The target was the probable transcription termination protein NusA from Candidatus Marsarchaeota, possibly a single domain of it.

Target sequence: MRYIGLFESLTGASVKDCVQHGESLLFVVNPGNAGKAIGKRGSNIERVSKVLQKKVEVVEWADTLEDFVKSIFAPARILSVNLITNTDGSKRLIVVPHEEDQGLAIGKNGRNIQKARLLLKRYYDIEHVEIKSAKTLT

Starting minibinder sequence: MSIEEKAKELLDKFLDVAEGSDELRELGYQLARYDDSEEARKAVQRKFKKKLGKENKELADAIVEFWKDPEGYKAYLKLAKKVYLGEN

Backbone model:
């Protein structure tokens, strides 16, 4: 059974993609669909989780790299996003969160940065994602 | 009223207001994904004051005031995780 079709049927939300992240299913929803995916009092996301017998997470797609990075790392405040293309064509992303939000950006046990690496590799072919401190100006 | 009962009262009021707002439903979900650290508590206070306070100032102020006590934040967060993430 296709996870995307079931998610859309149960929630009414428009879904871009579904990605396995550990033991969870990560649904990337189209812009403006996060609230619908979650539902009143969390009812839609709870129902999806029960029907699929899996933990479910929602991330909202955005049309630019910077806005998508901000969506992935929410609720951490992201000050800058810098894409570096190496001479061999590989891509590296430097993400600078607010100094007070460094731990939030990484997430407990690195969960947030791992989610970012998964999604950014999938959609932008970015090999490495680095969190850097704002106080390291240069 | 116990800290747990107050947390439930405030969360229920937030959930009622969020029923009509995709933005607020997303805000509630994002809150549930925070941990109980001091860094998280500050971030959540800031975000709720800004986003909820735009059209629901009294509720936003009440919630942010309640979260000044780390145990209040912890109690609220536990209930929010139950609602959005199915955690016990």
């Amino acid at each position: 059974m296709r996870y995307i079709g079931l998610f859309e049927s149960l929630t009414g939300a428009s879904v871009k993609d579904c990605v396995q992240h550990g033991e969870s299913l990560l649904f990337v929803v189209n812009p403006g669909n996060a609230g619908k995916a979650i539902g009143k009092r969390g009812s839609n996301i709870e129902r999806v989780s029960k029907v699929l017998q899996k933990k479910v997470e929602v991330v909202e797609w955005a049309d630019t790299l910077e806005d998508f990075v901000k969506s992935i790392f929410a609720p951490a405040r992201i000050l800058s996003v810098n894409l570096i293309t190496n001479t061999d064509g590989s891509k590296r992303l430097i993400v600078v969160p607010h100094e007070e939000d460094q731990g939030l950006a990484i997430g407990k046990n690195g969960r947030n940065i791992q989610k970012a690496r998964l999604l950014l590799k999938r959609y932008y072919d970015i090999e490495h994602v680095e969190i850097k401190s704002a106080k390291t100006l240069t | 009223m116990s800290i747990e009962e107050k947390a439930k009262e405030l969360l229920d009021k937030f959930l009622d207001v969020a029923e009509g707002s995709d933005e607020l439903r997303e805000l509630g979900y994002q809150l549930a994904r925070y941990d109980d650290s001091e860094e998280a508590r500050k971030a959540v206070q800031r975000k709720f004051k800004k986003k909820l306070g735009k059209e629901n100032k009294e509720l936003a102020d009440a919630i942010v005031e309640f979260w000044k006590d780390p145990e209040g934040y912890k109690a609220y967060l536990k209930l929010a995780k139950k609602v959005y993430l199915g955690e016990n």

All structures and binding outcomes here were predicted by computation, and none was measured in an assay.

Engineered into the starting design, which served as the first template, Asp12Tyr greatly loosened predicted binding. Asp12, on binder helix 1, had formed a salt bridge with target Arg41. The mutant could not be placed reliably on the target, so the tyrosine's contacts were unknown, but losing a negative charge beside that arginine was a plausible cause.

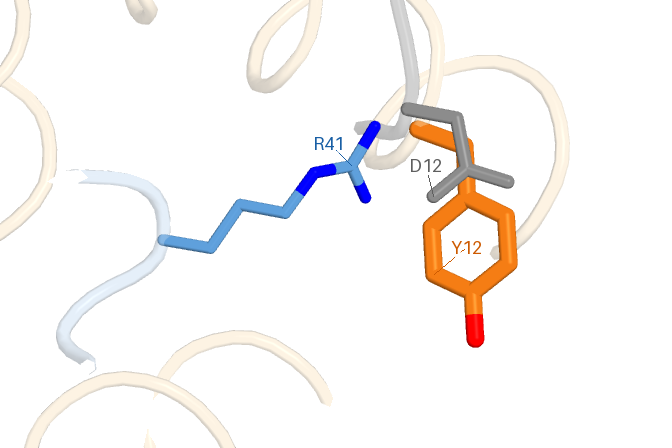
Binder Asp12Tyr beside target Arg41, with the old side chain in gray, the new one in orange and the target in blue. Dashes in these pictures mark polar contacts in a single prediction; the text goes by what most predictions agree on, which may be fewer bonds.

Asp12Thr and Asp22Glu, placed together in the template, seemed highly unfavorable to modelled binding. Threonine removed the charge that had paired with target Arg41, while glutamate lengthened a helix 2 side chain that had rested against target Gly35. No trustworthy bound arrangement emerged, and the cost could not be divided between the two mutations.

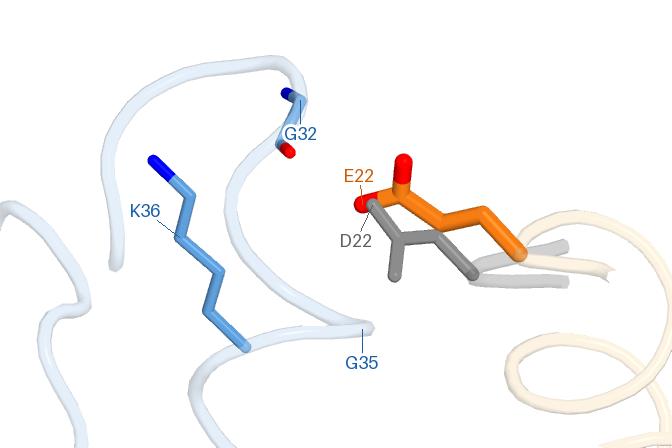
Binder Asp22Glu with target Gly32, Gly35 and Lys36.

Against the template, Asp12Leu lost heavily on predicted binding. Leucine is close to aspartate in size and branching but cannot form a salt bridge with target Arg41, and again the binder's placement was uncertain. With aromatic and aliphatic replacements both faring badly, the missing carboxylate seemed a better explanation than bulk.

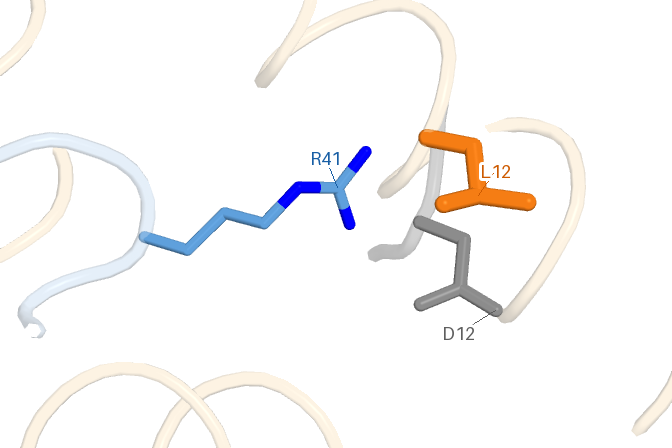
Binder Asp12Leu next to target Arg41.

The computed effect of Tyr29Phe with Tyr34His was a large drop in target engagement. On binder helix 2, Tyr29 had lain against target Ile38, Ile45 and Val58 and hydrogen-bonded to the Val58 backbone, while Tyr34, in the following loop, had touched target Pro75 and Leu104. Phenylalanine lacks the hydroxyl for that bond, and histidine offers a smaller, more polar ring. Either could have mattered, and there was no dependable model of the complex to inspect.

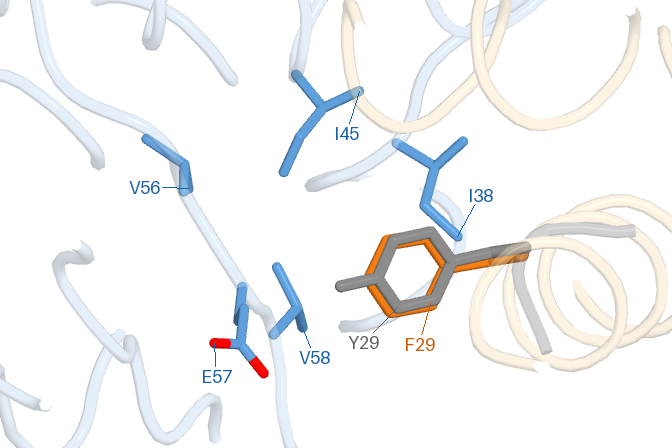
Binder Tyr29Phe among target Ile38, Ile45, Val56, Glu57 and Val58.

In predicted affinity, Glu26Tyr was a large improvement over the template. Glu26, on binder helix 2, had touched target Ala34 while holding its charge close to target Glu60. Tyrosine kept the Ala34 contact, packed against Glu60 and hydrogen-bonded to its backbone, apparently exchanging a repulsion for a useful fit. Binder Arg25 also reached target Ile38, and binder Tyr34 gained packing and a backbone hydrogen bond at target Ala74. This mutant became the template.

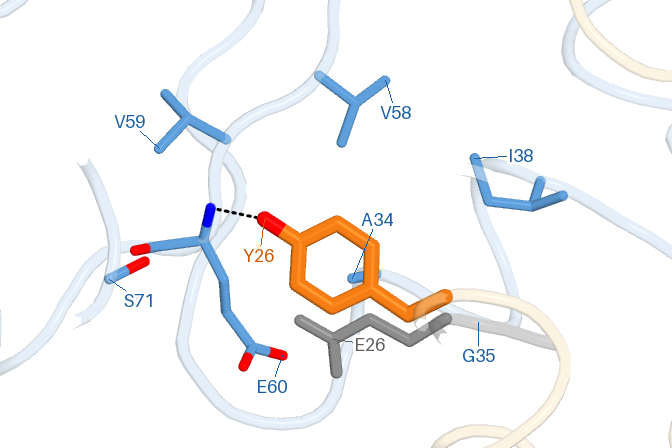
Binder Glu26Tyr with target Ala34, Gly35, Ile38 and Glu60.

When Arg25Val was made, binding was predicted to be poorer. On binder helix 2, the arginine had run along target Gly35, Ile38 and Gly39 and hydrogen-bonded to the Gly35 backbone. Valine still touched Gly35 and Ile38 but lost Gly39 and the bond, and a new contact between binder Tyr26 and target Ile38 did not compensate. Glycines leave the backbone accessible, which probably suited a long hydrogen-bond donor.

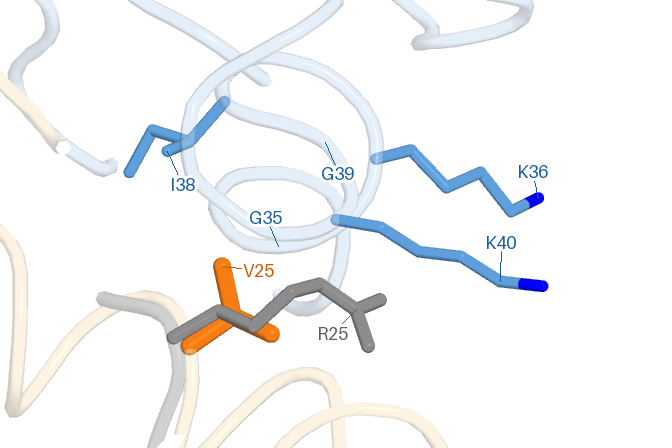
Binder Arg25Val alongside target Gly35, Ile38, Gly39 and Lys40.

Introduced into the template, Lys47Glu preserved modelled binding. Both side chains at this position on binder helix 3 leaned on target Pro75, and binder Glu39 picked up a hydrogen bond to the backbone of target Gly103. A contact with proline presumably depended more on the side chain's methylenes than on its charge. The mutation was not carried forward.

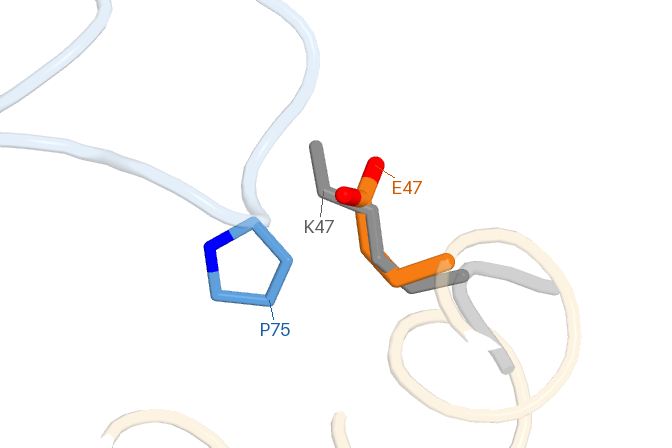
Binder Lys47Glu beside target Pro75.

Tyr26Ser appeared unfavorable to predicted binding when placed in the template. Serine only grazed target Ala34, Gly35, Ile38 and Glu60, and binder Arg25 lost its contact with Ile38. Although serine also carries a hydroxyl, it seemed too short to reproduce either the ring's packing or the hydrogen bond to the Glu60 backbone.

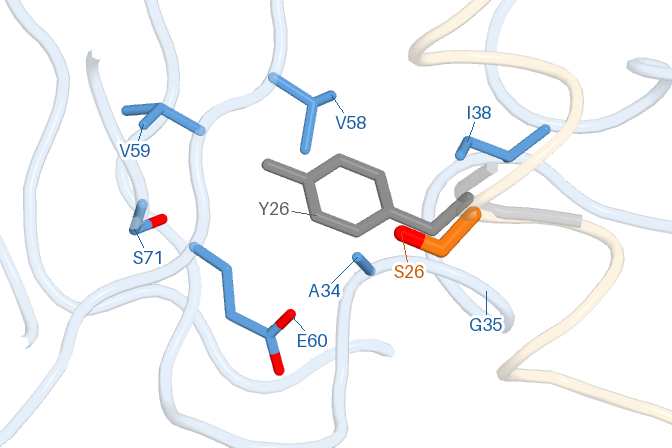
Binder Tyr26Ser with target Ala34, Gly35, Ile38 and Glu60.

Compared with the template, Tyr26Ile lost by a wide margin on computed binding. Isoleucine packed against target Ala34, Gly35 and Ile38 but gave up Glu60 altogether. Among other shifts, binder Arg25 traded its packing on target Gly35 and Ile38 for Lys40, and binder Tyr34 lost its bond to the backbone of target Ala74. Hydrophobicity alone was evidently insufficient at position 26, and the branched side chain may have disturbed how helix 2 sat.

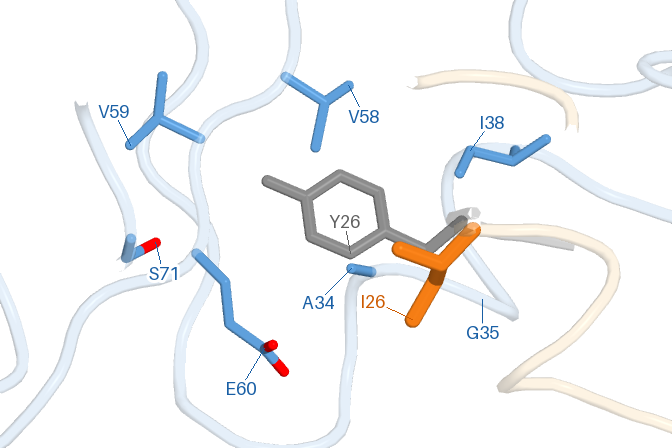
Binder Tyr26Ile near target Ala34, Gly35, Ile38 and Glu60.

The effect of Asp35Phe on predicted engagement was a sharp reduction. Asp35, in the binder loop after helix 2, had merely brushed target Lys108, whereas phenylalanine settled onto target Pro75 and Leu104. Its neighbor Tyr34 lost target Ala74 and Leu104 and hydrogen-bonded to target Lys115 instead. The two rings seemed to compete for one patch, so the added contacts came at the expense of existing ones.

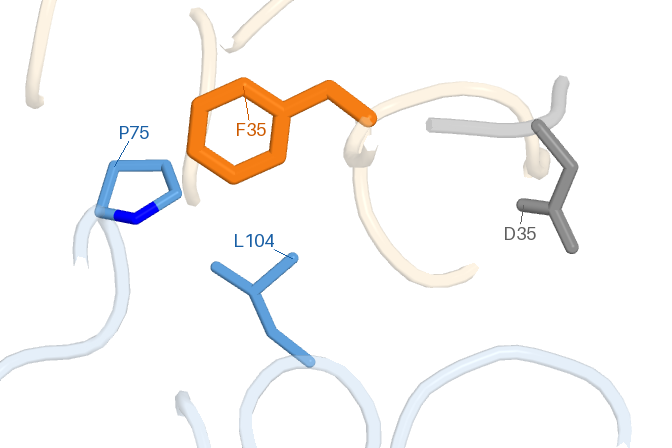
Binder Asp35Phe with target Pro75 and Leu104, the old binder superimposed on the new pose.

For Asp22Gly combined with Tyr34Val, modelled affinity improved on the template. Binder Gly22 kept only a glancing contact with target Gly35, and binder Val34 held target Pro75 and Leu104 while letting go of Ala74. Elsewhere, binder Leu31 reached target Pro75, and binder Glu39 packed against target Glu100 and Asp101. Smaller side chains may have let the surfaces settle together, though neither mutation could be credited alone. Both were carried into the new template.

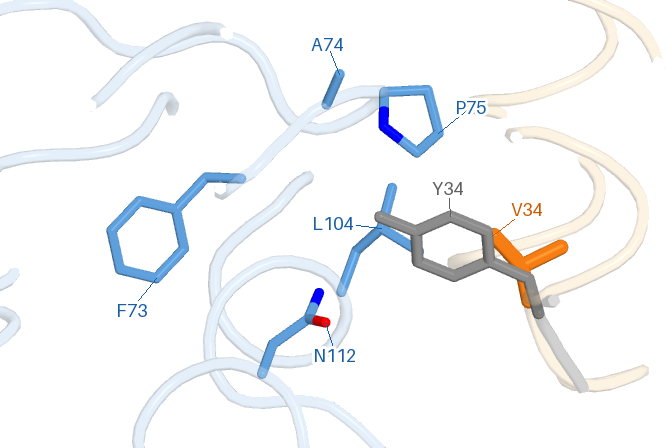
Binder Tyr34Val with target Phe73, Ala74, Pro75 and Leu104.

With Tyr29Asn, binding was expected to be poorer than the template's. Asparagine retained target Ile38 but lost Ile45, Val58 and the hydrogen bond to the Val58 backbone. A new bond from binder Arg33 to the backbone of target Val56 did not make up the difference. Tyrosine probably suited this site because it could both cover the hydrophobic side chains and reach the strand's backbone.

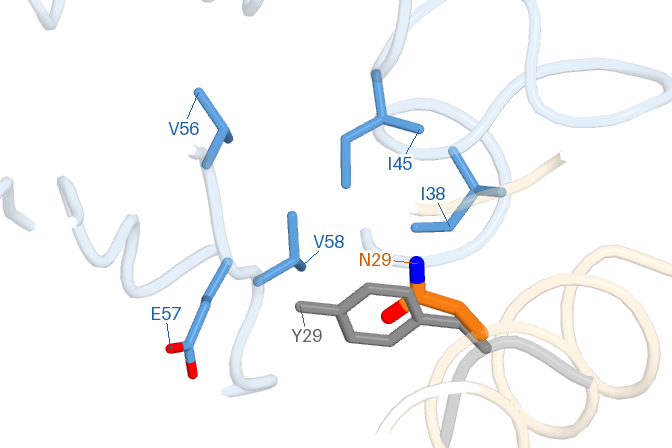
Binder Tyr29Asn among target Ile38, Ile45, Val56, Glu57 and Val58.

Built into the template, Glu39Leu weakened predicted binding. From binder helix 3, the glutamate had packed against target Glu100, Asp101 and Gly103 and hydrogen-bonded to the backbone of target Gln102, Gly103 and Leu104. Leucine made only marginal contact with Glu100. A run of backbone amides is a natural seat for a carboxylate, which likely explained why a hydrocarbon could not stand in.

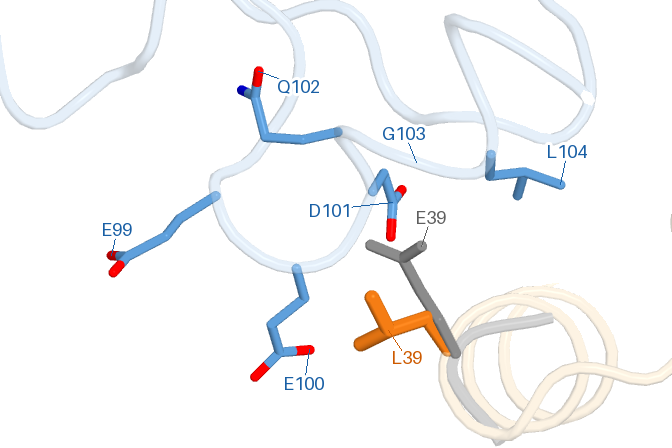
Binder Glu39Leu beside the target segment from Glu99 to Leu104.

Glu19Asp seemed inconsequential for computed binding when placed in the template. On binder helix 1, either acid packed against target Lys40 and formed a salt bridge with target Arg41. Those long, flexible partners could presumably accommodate a side chain shorter by one methylene. The template kept Glu19.

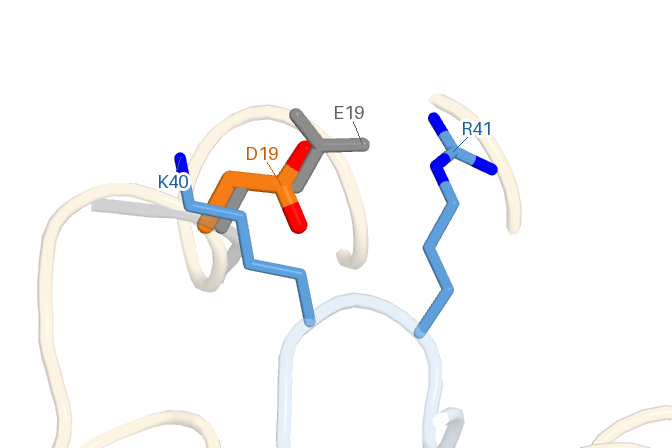
Binder Glu19Asp with target Lys40 and Arg41.

Set against the template, Arg46Glu lost on predicted binding. Arg46, on binder helix 3, had formed salt bridges with target Glu100 and Asp101 and lain against target Arg77 despite their shared charge. Glutamate forfeited those bridges and scarcely reached Arg77. Pairing with the acidic loop therefore seemed worth more than relieving the repulsion between the arginines.

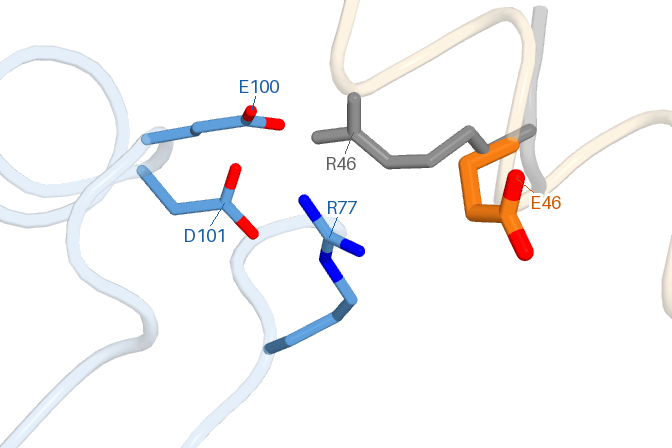
Binder Arg46Glu near target Arg77, Glu100 and Asp101.

The modelled effect of Val44Phe was better engagement of the target. Val44, on binder helix 3, had made no consistent contact, whereas the larger phenylalanine reached target Pro75. Binder Ala43 joined it there and binder Asp35 met target Lys108, while binder Leu31 and Val34 left Pro75 and Val34 also left target Leu104. Aromatic rings pack well on proline, which may have outweighed those losses. This mutant became the template.

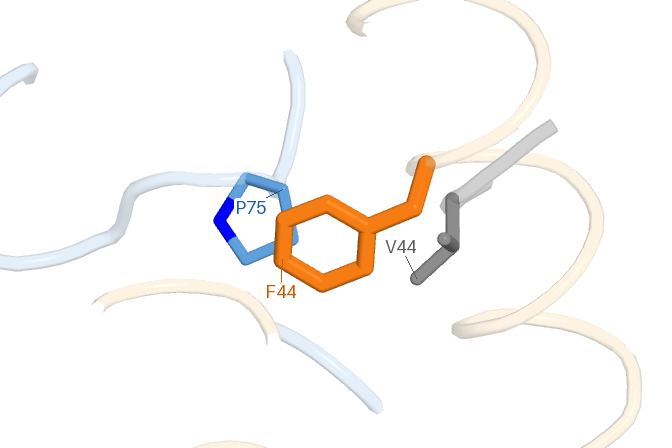
Binder Val44Phe beside target Pro75.

In predicted affinity, Lys47Arg showed no real departure from the template. Arginine rested on target Pro75 as lysine had, consistent with a binder position that was largely indifferent to the group at the tip of its side chain. Lys47 was retained.

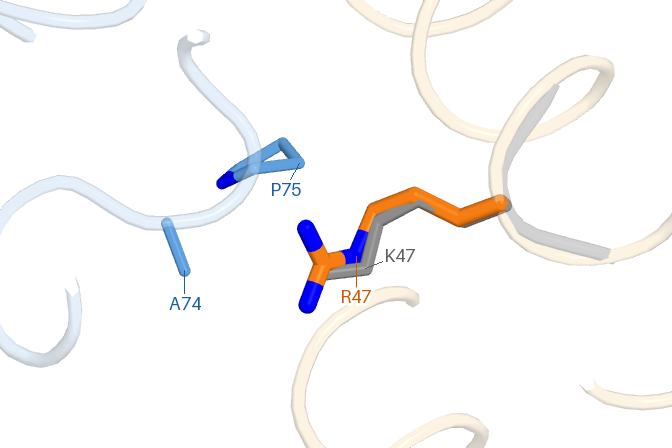
Binder Lys47Arg with target Ala74 and Pro75.

When Glu19Asp was made again, now in the template carrying Phe44, predicted binding was comparable. Here binder Glu19 had touched target Lys40 without bridging to target Arg41. Aspartate kept that contact and restored the bridge, but binder Asp12 lost its own bridge to Arg41. The acids seemed to have swapped roles around one arginine, and the mutation was not kept.

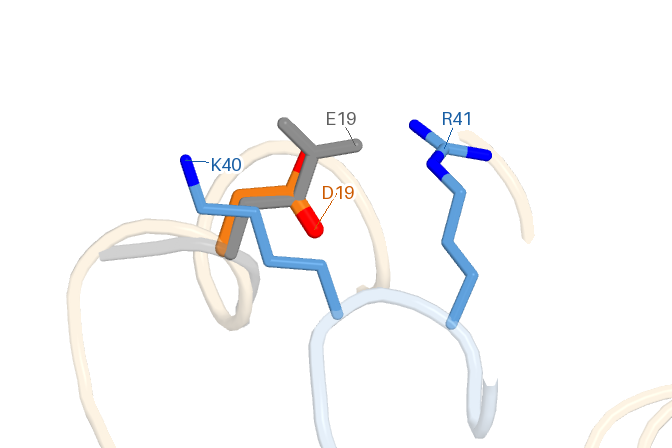
Binder Glu19Asp next to target Lys40 and Arg41.

Engineered into the template, Arg33Glu left computed binding about the same. On binder helix 2, arginine had packed and formed a salt bridge with target Glu57 while lying near the positive target Arg111. Glutamate lost those contacts and sat near the like charge of Glu57. Binder Glu39 also slipped from target Leu104, and binder Val83 from target Arg41. The contacts did not readily explain the tie, although relief of the repulsion from Arg111 may have helped. The template kept Arg33.

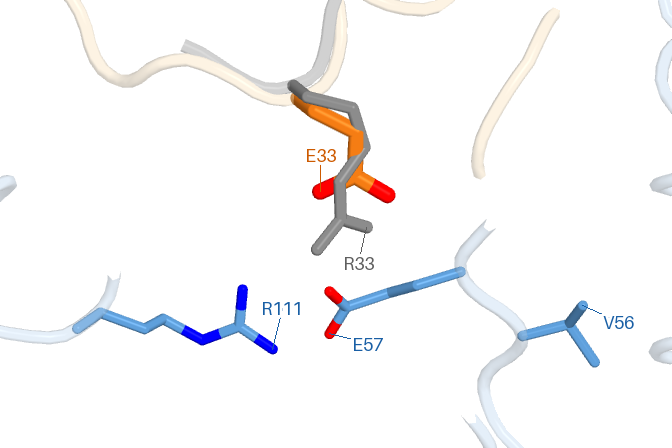
Binder Arg33Glu with target Val56, Glu57 and Arg111.

The best design of the series carried Asp22Gly, Glu26Tyr, Tyr34Val and Val44Phe. It ranked far above the start in predicted binding, and its interface was modelled with confidence.

Final minibinder sequence: MSIEEKAKELLDKFLDVAEGSGELRYLGYQLARVDDSEEARKAFQRKFKKKLGKENKELADAIVEFWKDPEGYKAYLKLAKKVYLGEN

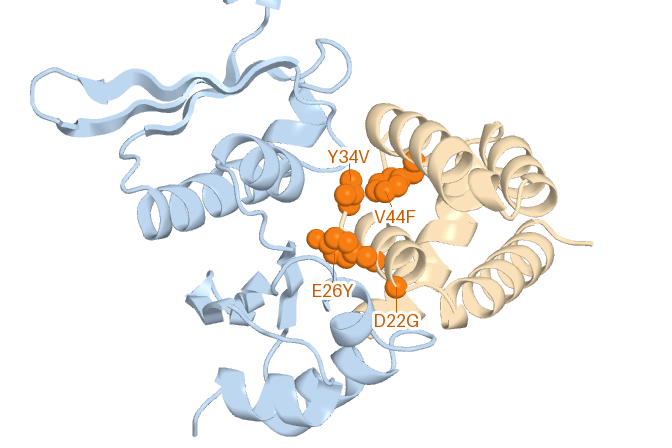
The whole final complex, with the target in pale blue, the binder in pale orange and the side chains that differ from the start as orange spheres.

Taken together, the predictions favored a binder whose helix 2 combined packing with hydrogen bonds to the target's backbone: Arg25 at target Gly35, Tyr26 at target Glu60, and Tyr29 at target Val58, its ring covering target Ile38 and Ile45. On helix 1 they favored acids around target Arg41. Every mutant that replaced binder Asp12 fared much worse, although its own salt bridge could lapse when Asp19 supplied one. Binder Leu15, Asp16, Val83 and Tyr84 also contacted this part of the target but were never varied.

On binder helix 3, the predictions preferred an aromatic ring at position 44 against target Pro75, arginine at 46 toward target Asp101, and glutamate over leucine at 39, though that glutamate's backbone hydrogen bonds were absent from the final model. The smaller Gly22 and Val34 were favored as a pair, and binder positions 19, 33 and 47 tolerated the substitutions tried. The changes to avoid, by these predictions, were removing the binder's acid at 12 or 39, reversing its charge at 46, adding a ring at 35 beside Tyr34, and putting short or purely aliphatic side chains at 25, 26 or 29.